Engineer: The target is the type 1 glutamine amidotransferase-like domain-containing protein.

Target sequence: MGKIVTVGGVNPPSSLDLIDKEIIKLTNKKYPKILYVPTAGGDNLGYCDFYRGIYEGRFGCEMDVLFLINETPTEKEIREKIFSSDIIYVGGGLHDGLEVRDF

Starting binder: MDVIDFLLELKEAYEKGRSRAEVEVDEDEPGKVIIRIFNKDDEEIAEFIFGDPKDILPGKDVVPVLNLPGIKNNLIIDPEKIIRLN

Here is the predicted structure of the unmutated complex.
Amino acid sequence: MGKIVTVGGVNPPSSLDLIDKEIIKLTNKKYPKILYVPTAGGDNLGYCDFYRGIYEGRFGCEMDVLFLINETPTEKEIREKIFSSDIIYVGGGLHDGLEVRDF
Amino acid sequence: MDVIDFLLELKEAYEKGRSRAEVEVDEDEPGKVIIRIFNKDDEEIAEFIFGDPKDILPGKDVVPVLNLPGIKNNLIIDPEKIIRLN
């Protein structure tokens, strides 16, 4: 049964990882593959490093990145990355008035 | 709309300026999710409607996660219910 997850509010870089664990649990896989899509933040590499630290570093998952601002992948290339993934994590960008992270 | 179309429209929304997102869910239609994107002047510049999460990529079991500026709640949304995590 299909699910969508929203992630909101300020997520400090500390050990608060409840939502990330729930996302992984929804895949019914121990080490799901994540495709991170940082488009909303202009393909900010700092956010990519941050989420690699969580998903690859803490949870042992494989993470790939889809760059839509700084690269021009074909529709076929985009589809291939999506079809190889279990989670499509759409993120990156500053929360208005919060300045979530400085990279 | 499939996930690829959504991602390409999100790219266009980014190019139209800095944005925030709002998520609208309806407890009477819990699988339907509406995402609205706004520019810095609070003008709506994009709207996305996901009607059934299982139809995003038919034949593929994928979990879309939306962590966009302006989203305030951690929700798990499926066709039957909405779970709030905090």
């Amino acid at each position: 049964m299909g699910k969508i997850v929203t992630v909101g509010g300020v997520n400090p870089p500390s050990s608060l990882d409840l939502i990330d664990k729930e996302i992984i649990k929804l895949t019914n896989k121990k080490y799901p593959k994540i495709l991170y899509v940082p488009t909303a933040g202009g393909d900010n590499l700092g956010y990519c490093d941050f989420y690699r630290g969580i998903y690859e570093g803490r949870f042992g998952c494989e993470m790939d990145v889809l760059f839509l601002i700084n690269e021009t992948p074909t529709e076929k290339e985009i589809r291939e990355k999506i079809f190889s993934s279990d989670i499509i994590y759409v993120g990156g960008g500053l929360h208005d008035g919060l300045e979530v992270r400085d990279f | 709309m499939d996930v690829i179309d959504f991602l390409l429209e999100l790219k266009e929304a980014y190019e139209k300026g800095r944005s925030r997102a709002e998520v609208e869910v309806d407890e009477d239609e819990p699988g339907k999710v509406i995402i609205r994107i706004f520019n810095k002047d609070d003008e709506e510049i994009a709207e996305f409607i996901f009607g059934d999460p299982k139809d995003i990529l038919p034949g593929k079991d994928v979990v879309p996660v939306l962590n966009l500026p302006g989203i305030k709640n951690n929700l798990i949304i499926d066709p039957e219910k909405i779970i709030r995590l905090n």

All structures and outcomes here are computed, not measured.

Rank the binder substitution p.Arg20Val against its parent, the best design so far: which binds more strongly?

Analyst: Neither; they are predicted to be equivalent, so the parent stays. Arg20, in the binder's first strand, has no consistent target contact, and valine only grazes target Asp96.

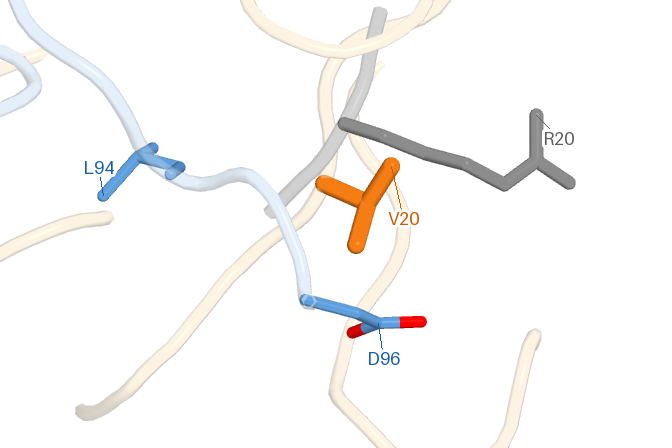
Close-up of p.Arg20Val, with the old side chain gray, the new one orange, and target Leu94 and Asp96 blue. Here and below, any dashes link polar atoms that lie close in one sampled model; some don't hold up in repeat predictions, and the text doesn't count them.

Engineer: If the p.Ile71Leu mutant were made, would it lose grip?

Analyst: Yes, its predicted grip loosens greatly, and it is dropped. In this loop, Ile71 makes a backbone hydrogen bond with target Gly9. Leucine loses that bond and instead rests against target Thr6, Gly8 and Val100. Moving the side chain's branch point may distort the loop.

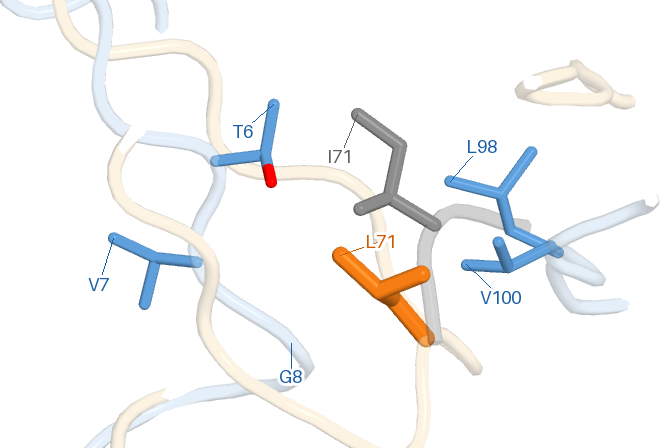
The p.Ile71Leu site with target Thr6, Gly8 and Val100.

Engineer: Could p.Leu10Asp cost the binder some grip?

Analyst: Yes, a large loss is predicted, so leucine stays. From the first helix, Leu10 lightly brushes target Thr39 and Val90. The mutant cannot be placed reliably, so its contacts are unknown, but a charge may be costly in these partly nonpolar surroundings.

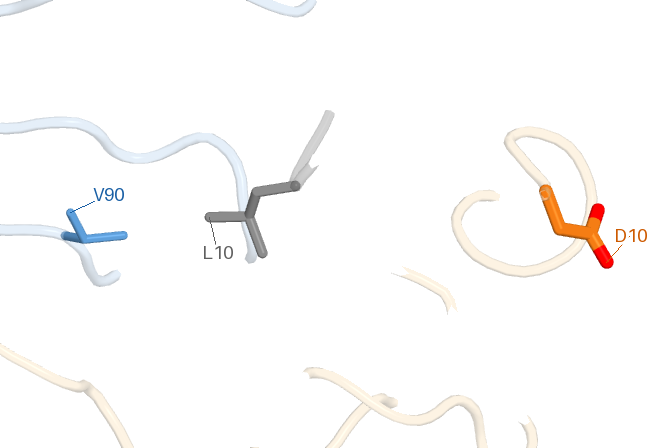
The p.Leu10Asp mutant laid onto the parent's pose, with target Val90.

Engineer: Is p.Leu68Ile enhancing, neutral or detrimental for affinity?

Analyst: Strongly detrimental in the prediction, and it is discarded. The binder's loop residue Leu68 lies against target Val90; isoleucine trades that for a backbone hydrogen bond with target Val7. Binder Leu7, Asn67 and Pro69 also lose packing. Although other hydrogen bonds appear, they seemingly cannot make up for the poorer fit.

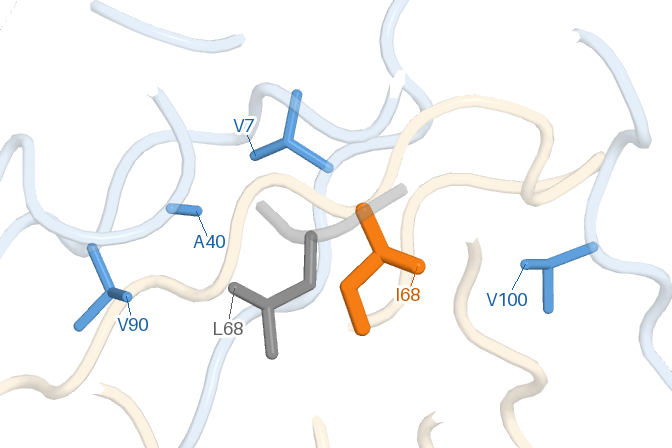
The p.Leu68Ile site with target Val7, Ala40 and Val90.

Engineer: Which binds more strongly, p.Ile76Lys or the parent?

Analyst: The parent, by a wide predicted margin, so it stays. Ile76, in the binder's fifth strand, makes a hydrophobic contact with target Leu26. The mutant has no dependable pose; a charged lysine probably suits that greasy partner poorly.

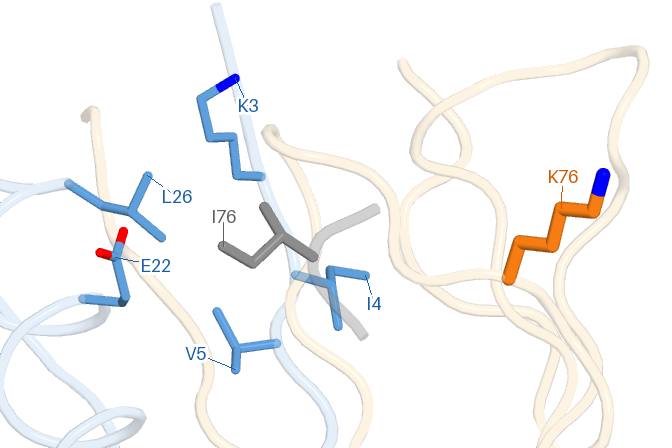
The p.Ile76Lys mutant laid onto the parent's pose, with target Val5, Glu22 and Leu26.

Engineer: Would a p.Pro64Leu mutant lose its hold on the target?

Analyst: No, its predicted hold tightens greatly, and it becomes the parent. Pro64, in the binder's fourth strand, touches target Ile4 and pairs with the backbone of target Val5. Leucine keeps both, adding a backbone hydrogen bond with target Lys3 and packing against target Ile88. Binder Asp61 and Val62 also gain bonds to the target's backbone, though binder Val65 and Asp78 lose some packing. Leucine has the backbone NH that proline lacks, which probably lets the strand pairing extend.

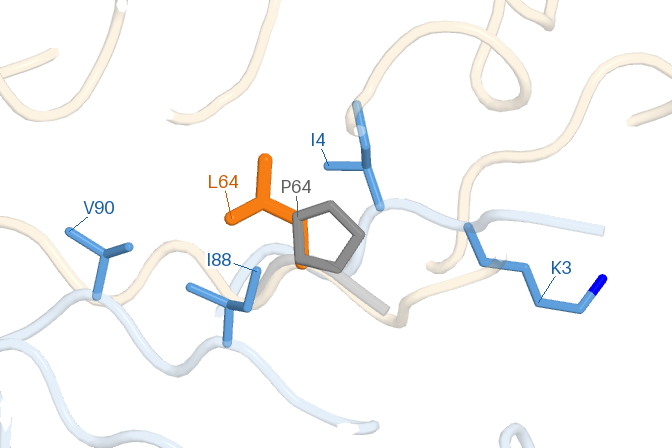
The p.Pro64Leu site with target Lys3, Ile4 and Ile88.

Engineer: Could p.Pro79Trp weaken the grip?

Analyst: No, the modelled grip is about the same, and proline stays. This loop position exchanges contact with target Met1 for target Gly2 and Ile4. Binder Asp78 loses its salt bridge to target Lys3, and binder Val3 leaves target Ile88, so gains and losses may cancel.

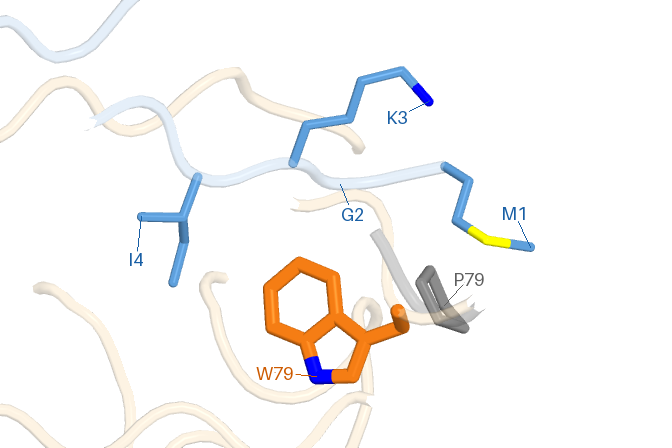
The p.Pro79Trp site with target Met1, Gly2, Lys3 and Ile4.

Engineer: How would you classify the effect of p.Lys60Arg on affinity?

Analyst: Neutral, as computed, so lysine stays. From this loop, both side chains lie against target Phe83 and hydrogen-bond to the target backbone at Phe83 and Ser85. Arginine adds a salt bridge with target Asp86, perhaps worth little because water competes for both charges.

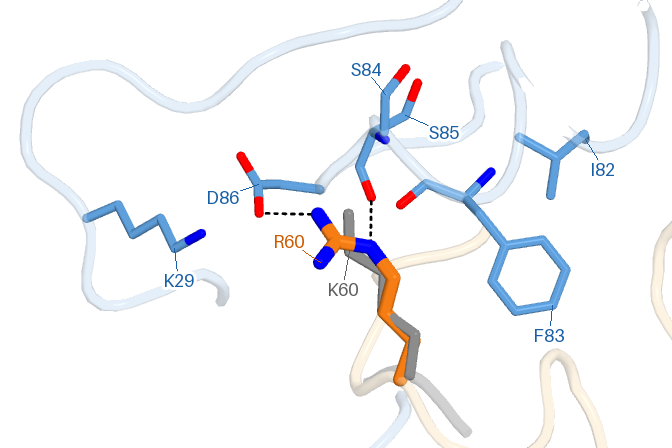
The p.Lys60Arg site with target Phe83, Ser85 and Asp86.

Engineer: Rank p.Ile71Thr against the parent.

Analyst: The parent is predicted to bind more strongly and is kept. Threonine preserves the loop's backbone bond with target Gly9 and touches target Gly8, but binder Val3, Tyr14 and Val23 lose packing. Given the leucine result too, this position may favor both isoleucine's branching near the backbone and its nonpolar character.

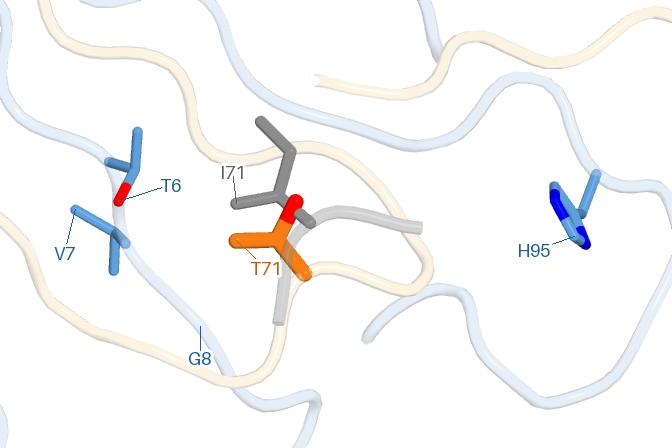
The p.Ile71Thr site with target Thr6, Val7 and Gly8.

Engineer: If p.Pro53Val were made, would the grip loosen?

Analyst: No, it is expected to tighten, and this mutant becomes the parent. In the outgoing parent, the binder's loop residue Pro53 only skims target Gly2 and Lys3. Valine settles against both and against target Ile4. That closer fit apparently outweighs binder Val3 and Val62 losing contact with target Ile88.

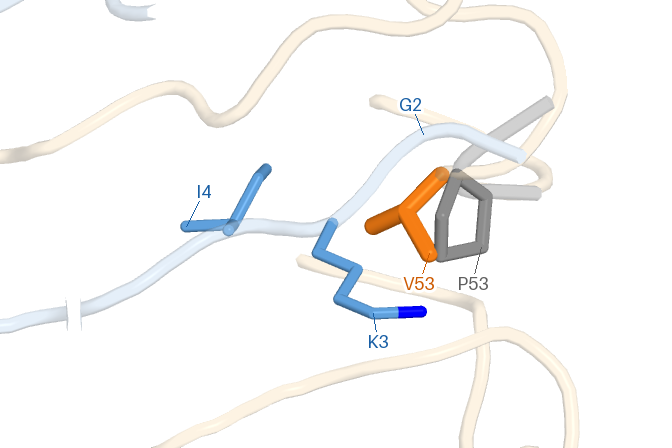
The p.Pro53Val site with target Gly2, Lys3 and Ile4.

Engineer: Could p.Leu66Tyr cost some grip?

Analyst: Yes, the predicted grip loosens sharply, so leucine stays. In the fourth strand, either residue contacts target Ile4 and Val90 and pairs with target Val5 and Val7. Binder Leu64 loses target Ile4, while binder Phe6 and Leu10 gain contacts. These changes hardly explain so large a loss; the bulkier, more polar ring may fit badly.

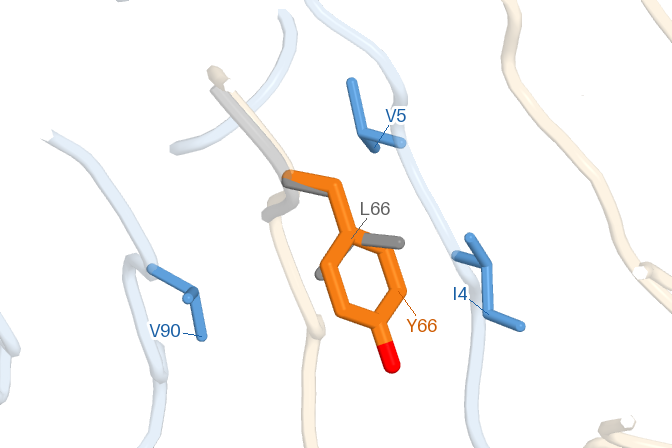
The p.Leu66Tyr site with target Ile4, Val5 and Val90.

Engineer: Classify p.Val63Ile: enhancing, neutral or detrimental?

Analyst: Neutral in the prediction, so valine stays. Both residues touch target Leu26 from the fourth strand and make backbone bonds with target Asp86 and Ile88. Isoleucine also reaches target Lys3, without evident benefit.

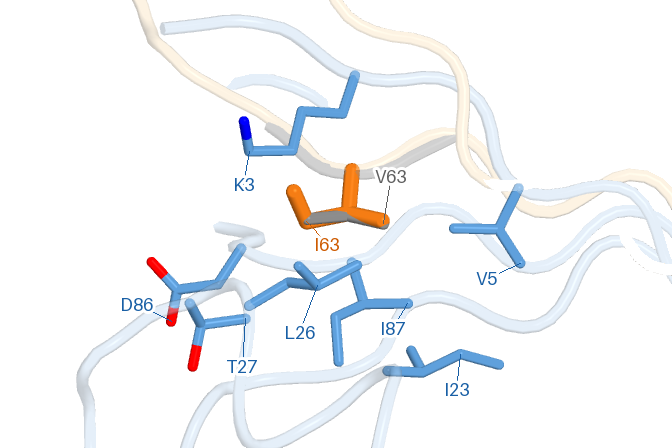
The p.Val63Ile site with target Lys3, Leu26 and Asp86.

Engineer: Between p.Gly70Phe and the parent, which binds more strongly?

Analyst: The parent, by prediction, and it is retained. The binder's loop residue Gly70 grazes target His95. Phenylalanine merely brushes target Asp96, while binder Leu68 loses contact with target Val90. The loop may need a backbone shape that glycine adopts more easily.

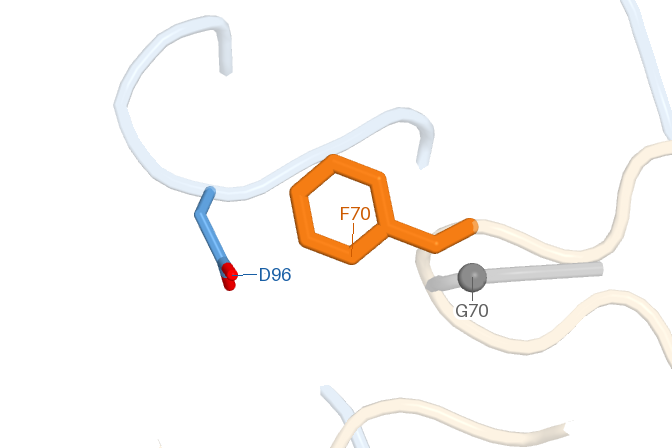
The p.Gly70Phe site with target Asp96.

Engineer: Would the binder lose grip with p.Ile56Leu?

Analyst: No, its computed grip stays much the same, and the parent is unchanged. This loop position keeps its contact with target Ile4 and swaps target Gly2 for Lys3. Either hydrophobic shape seems adequate.

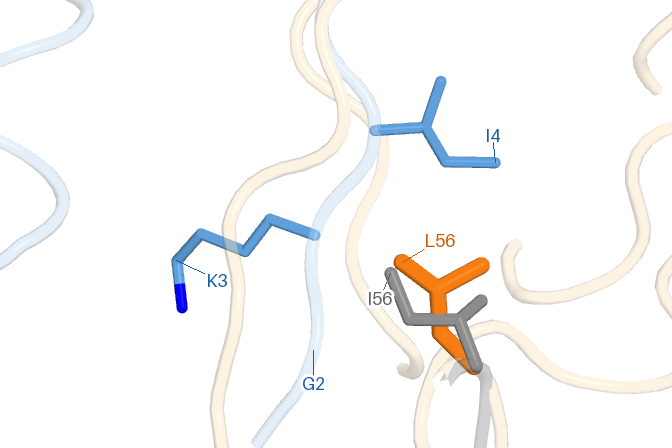
The p.Ile56Leu site with target Gly2, Lys3 and Ile4.

Engineer: Could p.Asn67Phe loosen the binder's hold?

Analyst: Yes, the modelled hold weakens, so asparagine stays. Just past the fourth strand, binder Asn67 hydrogen-bonds to target Tyr51 and Tyr89. Phenylalanine keeps the contact with target Val7 and the backbone bond with target Val90, but loses both tyrosines, a likely cause of the decline. Binder Glu22 also comes near the like charge of target Glu99, which may contribute.

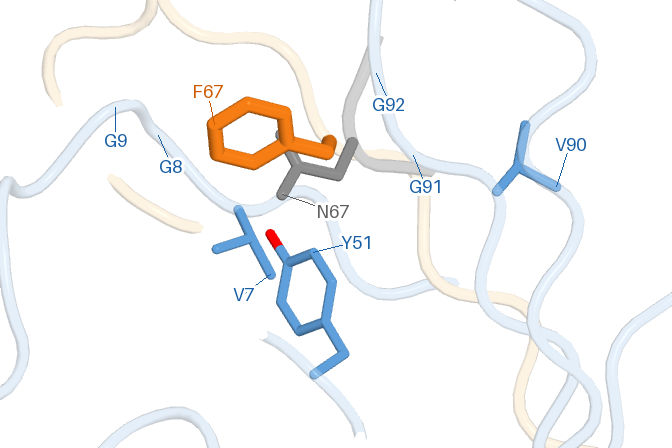
The p.Asn67Phe site with target Val7, Tyr51 and Val90.

Engineer: Is p.Asn73Glu enhancing, neutral or detrimental?

Analyst: It is predicted to be neutral and is not carried forward. Either residue in this fifth-strand position hydrogen-bonds to target Thr6 through the backbone, which probably explains why the swap matters little.

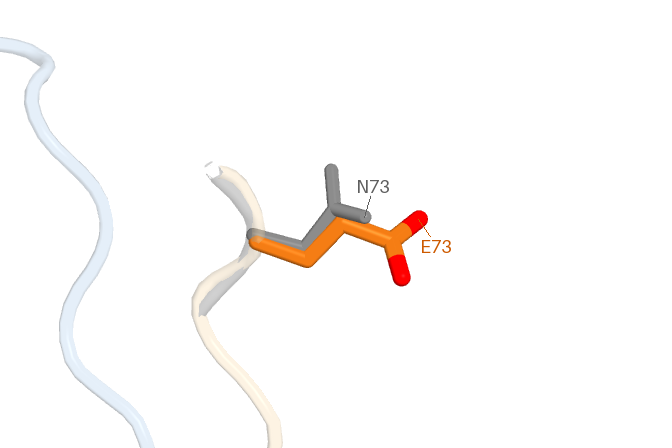
The p.Asn73Glu site, with no target residue close enough to draw.

Engineer: Which design is best overall?

Analyst: The one carrying p.Pro53Val + p.Pro64Leu. It is predicted to bind far better than the start, with a confidently modelled interface.

Its sequence: MDVIDFLLELKEAYEKGRSRAEVEVDEDEPGKVIIRIFNKDDEEIAEFIFGDVKDILPGKDVVLVLNLPGIKNNLIIDPEKIIRLN

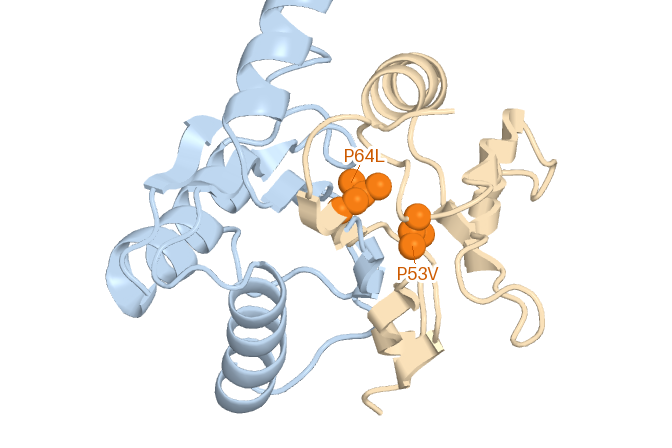
The whole final complex, with the target pale blue, the binder pale orange, and the side chains from p.Pro53Val + p.Pro64Leu as orange spheres.

Engineer: What does this target want from a binder?

Analyst: The predictions favor backbone strand pairing supported by well-fitted hydrophobic side chains. Binder residues 62 to 67 pair with target Lys3, Val5 and Val7 on one side and target Asp86, Ile88 and Val90 on the other, while binder Leu75 and Ile77 pair with target Thr6 and Ile4.

On the binder, they favor leucine at 64 and 66 and valine at 53, all against target Ile4, with Leu68 against target Val90 and Ile76 against target Leu26. They also favor asparagine at 67 for the target's tyrosines, and glycine at 70 and isoleucine at 71 in the following loop.

They argue against proline at binder positions 53 and 64, aspartate at 10, lysine at 76, and the aromatic rings tried at 66, 67 and 70. Even exchanging leucine and isoleucine is disfavored at 68 and 71. Positions 20, 56, 60, 63, 73 and 79 tolerate the substitutions tried, but an added contact there brings no clear predicted gain.